# Substitutions at a nanobody interface with a DUF6883 domain

A phenylalanine on a loop of the target, surrounded by nanobody side chains, is the landmark of this site. The target is a bacterial DUF6883 domain-containing protein, possibly represented here by a single domain, and the binder is a nanobody (VHH).

Target sequence: MKLPHADRLEVPQVKVVQYLLSSTHRAGRGKAGFFSAFGFQVSAWEALADALRQQARDNAVTLLENTPFGTRYIIEGPLVAQNGRQLQVRTVWFIDEGGQAPRLVTAYPLKRRTP

Starting binder sequence: QVQLVESGGGVVQPGRSLRLSCAASGFDSDDYVMGWYRQAPGKQRELVASIGLSDGSTNYADSVKGRFTISRDNSKNTMYLQMNSLKPEDTAVYYCATDDLSNTYRPAEVHWGQGTQVTVSS

Backbone model:
């Protein structure tokens, strides 16, 4: 199954700049280190936003969960970095109840093999 | 762990305003949605409004658009619902609720407040 309304993926600038790429955001700073190490920068935040949208379009939904506020979609698969490397990430998207546009909730690397 | 305490309900005449508050504590994850549901007697509980805590994204039921405004105080874990131009049809118990949007390993666990009564009557 693919994410519904994949032509309307919303990646708010504030989510990218003030959360995913923010070195000072308490909940997001670990993610910022990850994405910046792969060359994504605040000054060109649209590159990360576009990469996240493409990851969501190219991969199947791993998990779907209905909630009283809407539907959460988890998508696991490669994100293409600026240097051409593919990074295994999880993106989480949310369609609000009554809405038709998935918005990005969060994104982070998939857990590596644990010894 | 998450605790929600509503306040601000009451009895008002049509056309008047009320502001509901929801004080929250115990958040331990990356992103939550908070919002208000309402339930009139004999009816199903329905979503009124919601706000994403990380990006401020709002969502409103069609029946309240233009009249109700959801907001959050960034310095407090408190959410507000400003209800203007109230109608008798808005009479219901209003519940604050929240869900951890970033929880990818477990089924969603929605936390509900106890509810506050809003009555719009002449």
């Amino acid at each position: 199954m693919k994410l519904p309304h994949a032509d309307r993926l919303e990646v708010p600038q504030v989510k990218v700049v003030q959360y995913l790429l923010s070195s000072t955001h308490r909940a997001g700073r670990g993610k910022a280190g990850f994405f910046s190490a792969f060359g994504f920068q605040v000054s060109a935040w649209e590159a990360l936003a576009d990469a996240l949208r493409q990851q969501a379009r190219d991969n199947a939904v791993t998990l779907l969960e209905n909630t009283p506020f809407g539907t959460r979609y988890i998508i696991e698969g490669p994100l293409v970095a600026q240097n051409g490397r593919q990074l295994q990430v999880r993106t989480v998207w949310f369609i609000d109840e009554g809405g038709q546009a998935p918005r990005l909730v969060t994104a982070y690397p998939l857990k590596r093999r644990t010894p | 762990q998450v605790q929600l305490v509503e306040s601000g309900g009451g009895v008002v005449q049509p056309g008047r305003s009320l502001r509901l508050s929801c004080a929250a504590s115990g958040f331990d994850s990356d992103d939550y949605v908070m919002g208000w549901y309402r339930q009139a007697p004999g009816k199903q509980r329905e979503l009124v409004a919601s706000i994403g805590l990380s990006d401020g994204s709002t969502n409103y039921a069609d029946s309240v658009k233009g009249r109700f405004t959801i907001s959050r105080d960034n310095s407090k874990n408190t959410m507000y619902l400003q209800m203007n131009s109230l109608k008798p049809e808005d009479t219901a118990v209003y519940y604050c609720a929240t869900d951890d949007l970033s929880n990818t390993y477990r089924p969603a666990e929605v936390h509900w407040g106890q509810g506050t009564q809003v009555t719009v009557s002449s």

All structures and binding changes come from a computational model that judges predicted interfaces; none is measured. Numbering is sequential along each chain and follows no antibody scheme.

Binder Val33, Leu47, Ser50, Ala97 and Asp99 gather around that phenylalanine, target Phe69. Binder aspartates also pair with target Lys15, Lys31, Arg72 and Arg103. Each mutant is built from and compared with the template, meaning the best design so far.

## p.Val33Tyr/p.Met34Trp

With p.Val33Tyr/p.Met34Trp in CDR1, predicted binding is much weaker. In the template, Val33 rests against target Phe69, which Met34 only grazes. The mutant cannot be placed reliably, so its contacts are unknown. The larger rings may crowd the phenylalanine or disturb the nanobody's own packing.

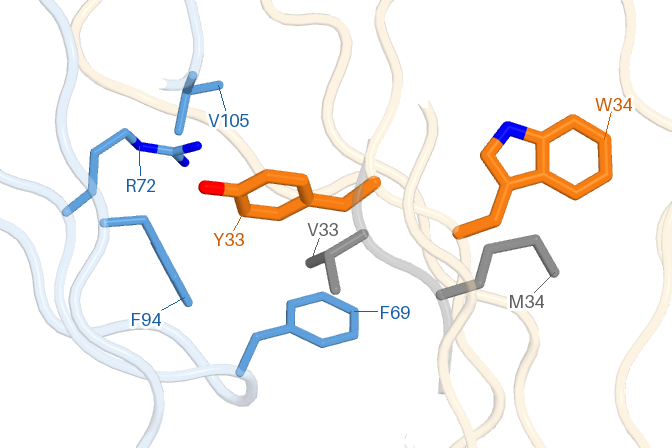
Close-up of p.Val33Tyr/p.Met34Trp, with old side chains gray, new ones orange, and target Phe69, Arg72, Phe94 and Val105 blue. Dashes in these pictures mark polar contacts in a single prediction; some don't hold up in repeat predictions, and the text doesn't count them.

## p.Asp31Thr

The CDR1 mutant p.Asp31Thr ranks lower. Asp31 forms a salt bridge with target Lys15 and lies against target Val105. No dependable pose emerges for threonine, but losing the negative charge opposite the lysine is a plausible cost.

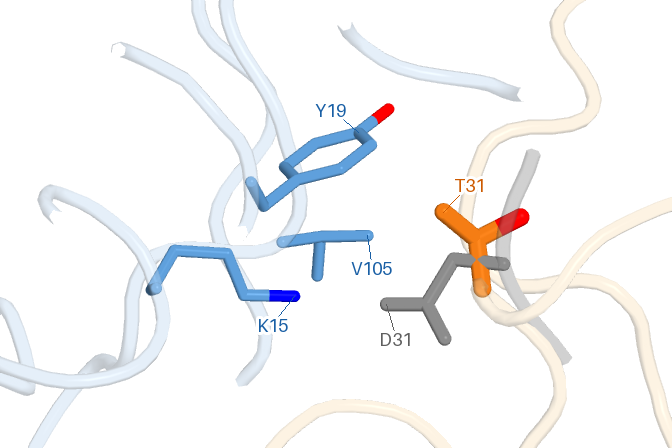
The p.Asp31Thr site beside target Lys15, Tyr19 and Val105.

## p.Ser54Ala/p.Pro107Gln

Predicted affinity is lower for p.Ser54Ala/p.Pro107Gln. Alanine removes the CDR2 hydroxyl that hydrogen-bonds to target Lys15. Pro107 hardly reaches target Glu65, although its ring may help shape CDR3. The mutant's placement is uncertain, and either substitution could be responsible.

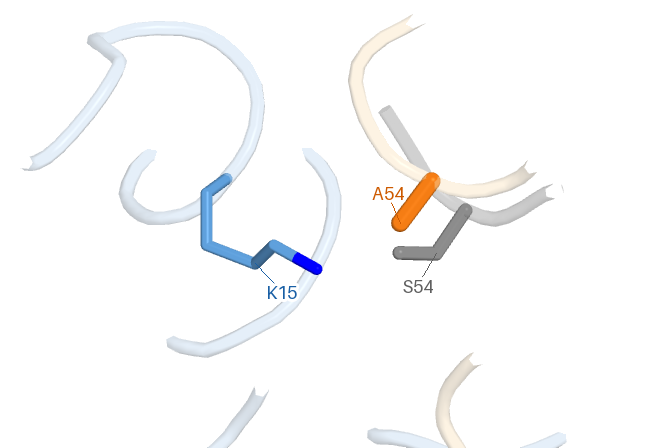
The p.Ser54Ala site with target Lys15.

## p.Gly52Trp/p.Thr104Val

The modelled interface improves with p.Gly52Trp/p.Thr104Val, and this mutant becomes the template. In CDR2, Gly52 only skims target Arg103, whereas tryptophan lies against target Phe94, Arg103 and Val105 and hydrogen-bonds to Asp96. An indole suits such a patch, offering a broad nonpolar face and an NH donor.

In CDR3, Val104 keeps threonine's contact with target Ile74 and adds Val92, giving up contact with target Arg90 and a hydrogen bond to Tyr108. Elsewhere, binder Asp30 loses its salt bridge to target Lys31, Ser54 its bond to target Lys15, and Tyr105 its packing against target Arg90. Added nonpolar burial seems to outweigh these losses, though this mutant cannot apportion the credit.

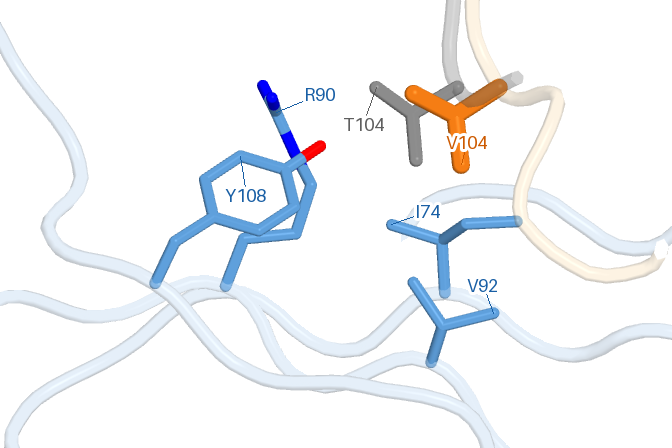
The p.Thr104Val site among target Ile74, Arg90, Val92 and Tyr108.

## p.Ser54Trp

The CDR2 substitution p.Ser54Trp makes predicted binding much weaker. Serine now sits just within reach of target Val14 and Lys15. Tryptophan may be too bulky for this edge of the site, but there is no trustworthy pose to confirm a clash.

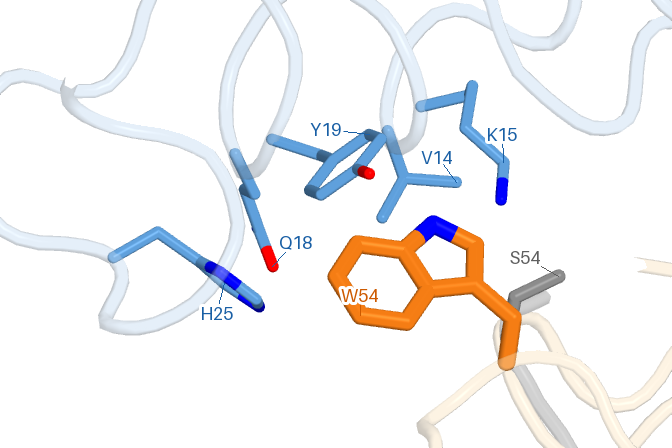
The p.Ser54Trp site near target Val14, Lys15, Gln18, Tyr19 and His25.

## p.Asp99Met

Predicted affinity is higher with p.Asp99Met, which is carried forward. In CDR3, Asp99 touches target Phe69 and forms a salt bridge with target Arg72. Methionine gives up the charge pair and settles among target Thr67, Phe69 and Phe94, while the backbone of binder Ser102 gains a hydrogen bond to target Tyr108. A flexible nonpolar chain probably suits these aromatic surroundings better than a carboxylate, which is costly to take out of water.

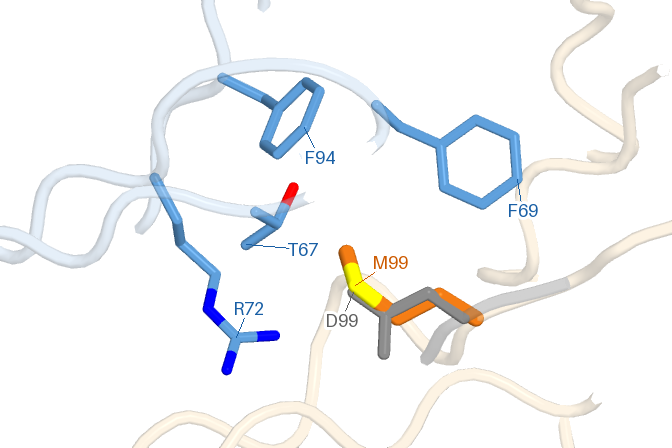
The p.Asp99Met site among target Thr67, Phe69, Arg72 and Phe94.

## p.Tyr105Gly

With p.Tyr105Gly in CDR3, predicted binding is essentially unchanged, and the template stays. Tyrosine's hydrogen bond to target Arg90 gives way to a glycine backbone bond to target Glu65, and binder Ser102 loses its bond to target Tyr108. The ring appears dispensable.

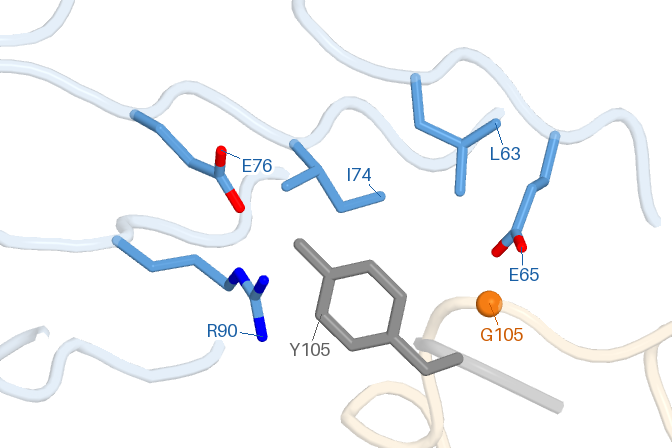
The p.Tyr105Gly site with target Leu63, Glu65, Ile74, Glu76 and Arg90.

## p.Trp52Ser/p.Ala108Ser

The modelled interface deteriorates with p.Trp52Ser/p.Ala108Ser. Of tryptophan's contacts, Ser52 keeps only a faint one with target Arg103. Binder Met99 also leaves target Phe94, and Ser57 loses a hydrogen bond to target Arg103.

In CDR3, Ala108 touches target Thr67 and bonds through its backbone to target Glu65; serine instead hydrogen-bonds to target Glu65 and Arg72. These bonds, and one regained between binder Ser54 and target Lys15, apparently cannot replace the lost packing.

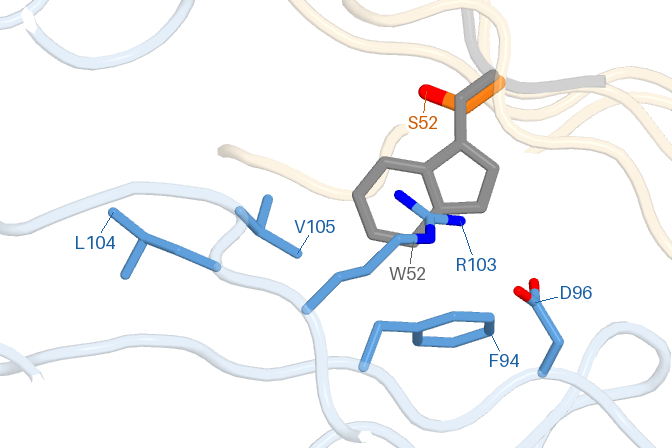
The p.Trp52Ser site facing target Phe94, Asp96, Arg103 and Val105.

## p.Leu101Tyr/p.Ala108His

The CDR3 mutant p.Leu101Tyr/p.Ala108His ranks far lower. Tyr101 retains leucine's backbone bond to target Arg72 and its packing against target Phe94 and Val105, and also reaches Thr106. His108 adds packing and a hydrogen bond at target Glu65.

Elsewhere, binder Asp31 trades its salt bridge with target Lys15 for a hydrogen bond to target Tyr19, while binder Ser54 and Asp55 pick up the lysine. Binder Trp52 and Ser57 lose their bonds to target Asp96 and Arg103, respectively. The bulkier pair may shift the whole binder, gaining local contacts at the expense of distant ones.

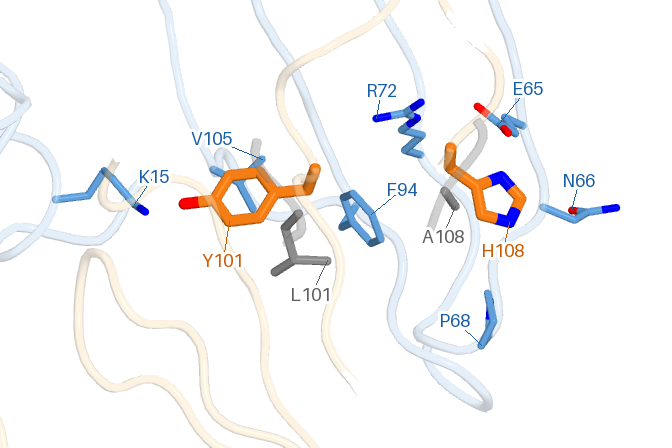
The p.Leu101Tyr/p.Ala108His sites with target residues including Lys15, Glu65, Arg72, Phe94 and Val105.

## p.Trp52Ser

On its own, p.Trp52Ser gives weaker predicted binding. Packing against target Phe94 and Val105 disappears, as does the bond to Asp96, and target Arg103 is scarcely reached. Binder Asp30 and Ser57 lose hydrogen bonds to target His25 and Arg103, while binder Tyr37 gains contact with target Phe69 and Ser54 a bond to target Lys15. This single substitution isolates the value of tryptophan over a small polar residue.

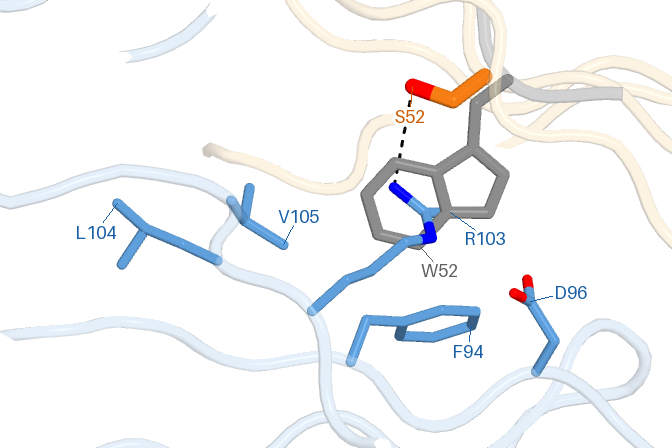
Close-up of p.Trp52Ser with target Phe94, Asp96, Arg103, Leu104 and Val105.

## p.Asp100Asn

The CDR3 mutant p.Asp100Asn ranks about level with the template and is not kept. Both residues bond to target Arg72 through the backbone, which probably explains why the charge matters little. Bonds from binder Asp30 and Ser102 to target His25 and Tyr108 disappear without evident cost.

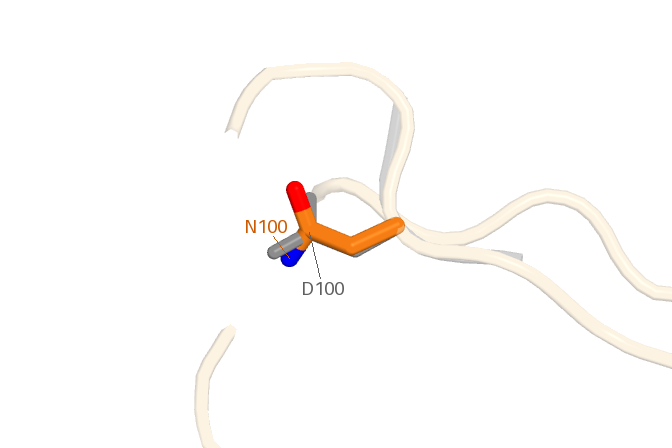
The p.Asp100Asn site, with no target residue near enough to draw.

## p.Trp52Gln/p.Ala97Ile

For p.Trp52Gln/p.Ala97Ile, predicted affinity is lower. Gln52 only brushes target Lys15, Phe94, Asp96 and Arg103. In CDR3, Ile97 keeps alanine's contact with target Phe69 and adds Pro68, but binder Met99 loses target Phe94. Binder Asp30 gains packing on target His25 and a salt bridge to Arg26, while binder Asp31 swaps its salt bridge for a bond to target Tyr19. The result fits a need for the indole, although isoleucine's effect is unresolved.

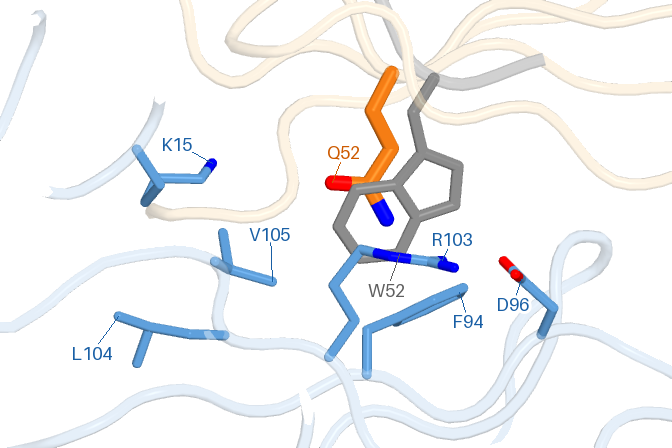
The p.Trp52Gln site near target Lys15, Phe94, Asp96 and Arg103.

## p.Trp52Ser/p.Val104Thr

Combining p.Trp52Ser/p.Val104Thr yields a mutant that ranks lower. Ser52 hydrogen-bonds to target Arg103, and Thr104 bonds to target Arg90 and Tyr108 while still touching Ile74 and Val92. Binder Ser54 and Ser102 gain contacts, whereas binder Asp30, Ser57 and Tyr105 lose hydrogen bonds. Again, new polar contacts seem a poor exchange for tryptophan's broad face.

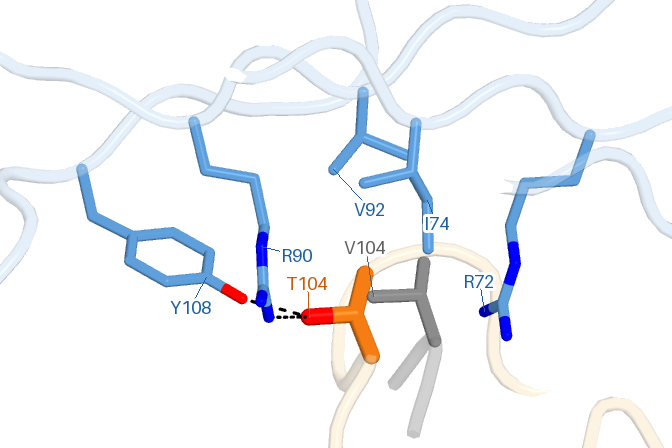
The p.Val104Thr site among target Arg72, Ile74, Arg90, Val92 and Tyr108.

## p.Leu101Met/p.Pro107Thr

The modelled interface deteriorates sharply with p.Leu101Met/p.Pro107Thr in CDR3. Methionine reproduces leucine's contacts, and threonine, like proline, hardly meets target Glu65. Binder Asp30 switches from target His25 to Arg26, binder Leu47 leaves target Glu97, and Ser57 loses its bond to target Arg103. These shifts do not readily explain so large a drop; altered loop shape is one possibility.

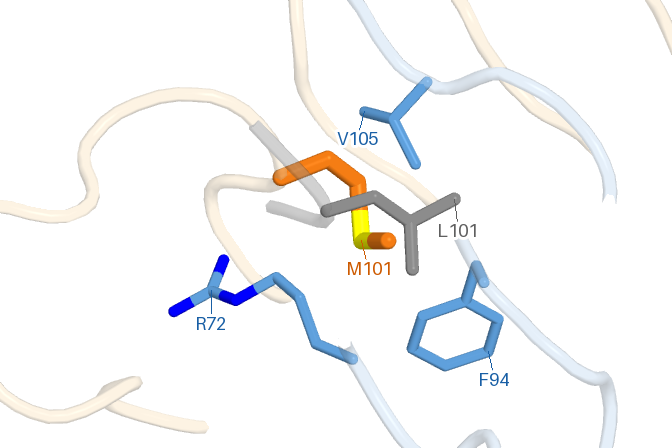
The p.Leu101Met site beside target Arg72, Phe94 and Val105.

## p.Ser54Val/p.Tyr105Gly

Predicted binding is stronger with p.Ser54Val/p.Tyr105Gly, and both substitutions enter the template. Where serine only skirted target Val14 and Lys15, Val54 rests against target Tyr19. Gly105 again exchanges a bond to target Arg90 for a backbone bond to Glu65, and binder Asp30 and Ser102 lose their bonds to target His25 and Tyr108.

Because p.Tyr105Gly alone is neutral on the same template, valine probably supplies the gain. Its compact nonpolar side chain may meet the tyrosine without the crowding suspected for tryptophan.

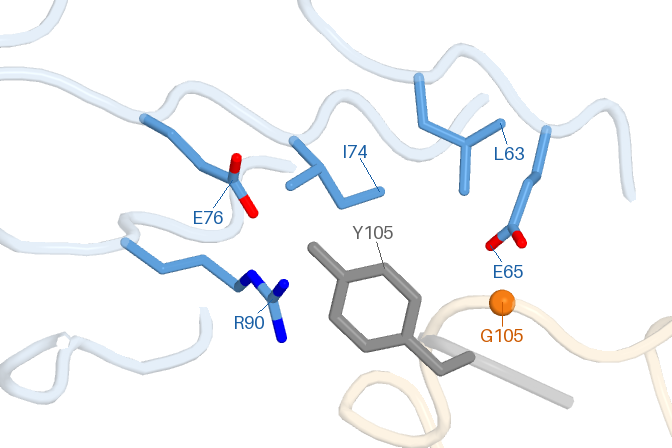
Close-up of p.Tyr105Gly with target Leu63, Glu65, Ile74, Glu76 and Arg90.

## p.Asp31Trp/p.Val110Ile

Predicted affinity is far lower for p.Asp31Trp/p.Val110Ile. Trp31 spreads over target Lys15, Tyr19, Val105 and Thr106 but forfeits the salt bridge, and binder Val54 now also touches that lysine. In CDR3, Ile110 meets target Pro68 as valine does. Together with p.Asp31Thr, this points to the lost charge, though isoleucine may contribute.

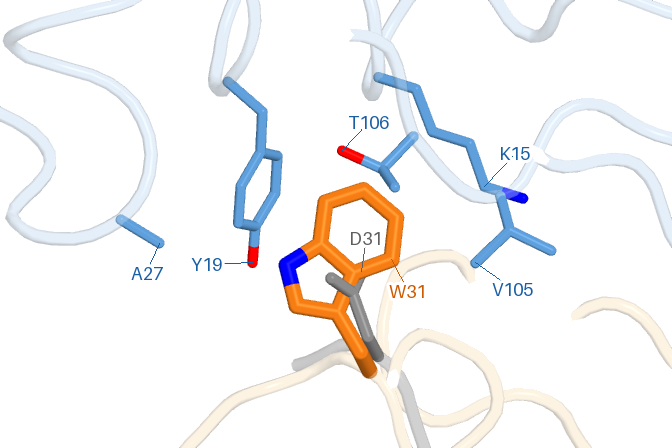
The p.Asp31Trp site near target Lys15, Tyr19, Val105 and Thr106.

## p.Val33Phe/p.Asn103Ser

The mutant p.Val33Phe/p.Asn103Ser ranks much lower. In the template, Val33 adjoins target Phe69, and Asn103 in CDR3 bonds through its backbone to target Arg72. The mutant has no convincing pose. Serine could in principle keep a backbone bond, so suspicion falls again on an aromatic ring at binder position 33.

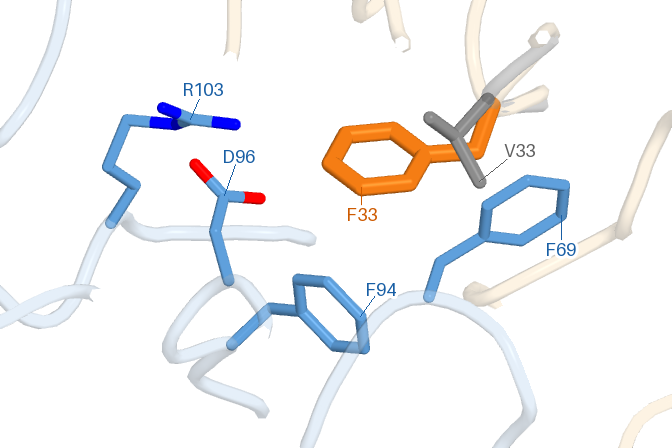
The p.Val33Phe site with target Phe69, Phe94, Asp96 and Arg103.

## p.Asp30Ile/p.Met99Gly

With p.Asp30Ile/p.Met99Gly, the modelled interface deteriorates greatly. In CDR1, Ile30 still touches target Tyr19 but loses aspartate's hydrogen bond to it. Gly99 abandons target Thr67 and Phe94 and scarcely reaches Phe69. A backbone bond to target Arg72 passes from binder Asp100 to Arg106, and binder Val54 and Val110 gain packing. An emptied pocket and a looser CDR3 are likely costs, but neither substitution is isolated.

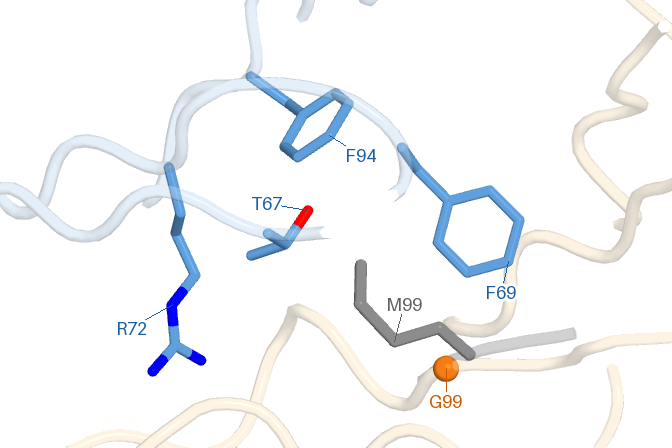
The p.Met99Gly site among target Thr67, Phe69, Arg72 and Phe94.

## p.Asn59Arg/p.Thr98Pro

Predicted binding is far weaker for p.Asn59Arg/p.Thr98Pro. Asn59 in CDR2 lies against target Asp96 and bonds to the backbone of target Glu97, while Thr98 in CDR3 is only marginally in contact with target Phe69. With no reliable mutant pose, explanations are tentative: arginine may be too long for that bond, or proline may distort the base of CDR3.

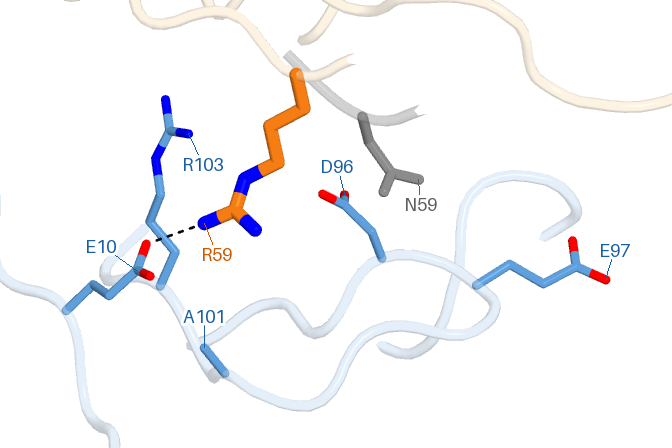
The p.Asn59Arg site near target Glu10, Asp96, Glu97 and Arg103.

## The resulting design

The best design carries p.Gly52Trp/p.Ser54Val/p.Asp99Met/p.Thr104Val/p.Tyr105Gly. It ranks far higher than the starting nanobody, and its interface is predicted with confidence.

Final binder sequence: QVQLVESGGGVVQPGRSLRLSCAASGFDSDDYVMGWYRQAPGKQRELVASIWLVDGSTNYADSVKGRFTISRDNSKNTMYLQMNSLKPEDTAVYYCATMDLSNVGRPAEVHWGQGTQVTVSS

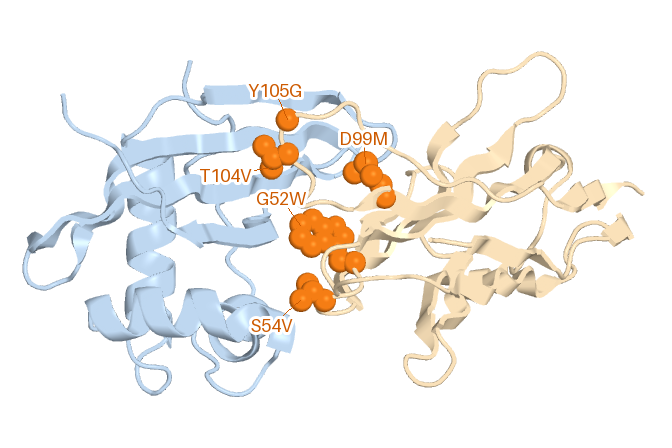
The whole final complex, with the target pale blue, the binder pale orange, and side chains that differ from the start as orange spheres.

## What this target wants from a binder

The predictions favor fitted nonpolar packing around target Phe69 and Phe94. The clearest evidence is for a flexible, nonpolar methionine at binder position 99 and a broad tryptophan at 52, which also bonds to target Asp96. Binder Val33, Leu47, Ser50, Ala97 and Leu101 complete this region, and binder Tyr37, Val110 and Trp112 cover target Pro68.

At the edges, they favor a compact valine at binder position 54 against target Tyr19. Binder Val104 fits against target Ile74 and Val92, although its separate benefit is untested. The polar contacts retained include binder Asp31 with target Lys15, binder Asp55 with target Arg103, binder Asn59 with the target backbone, and the CDR3 backbone with target Arg72 and Glu65. Binder positions 100 and 105 tolerate asparagine and glycine, respectively.

The predictions disfavor shrinking binder Trp52, removing the charge at 31, or placing tryptophan at 54. Paired substitutions also caution against aromatics at 33, proline at 98, glycine at 99, and replacing Asn59, Leu101 or Pro107. Extra contacts tend not to help the modelled interface when they come at the cost of the central packing or the salt bridge to target Lys15.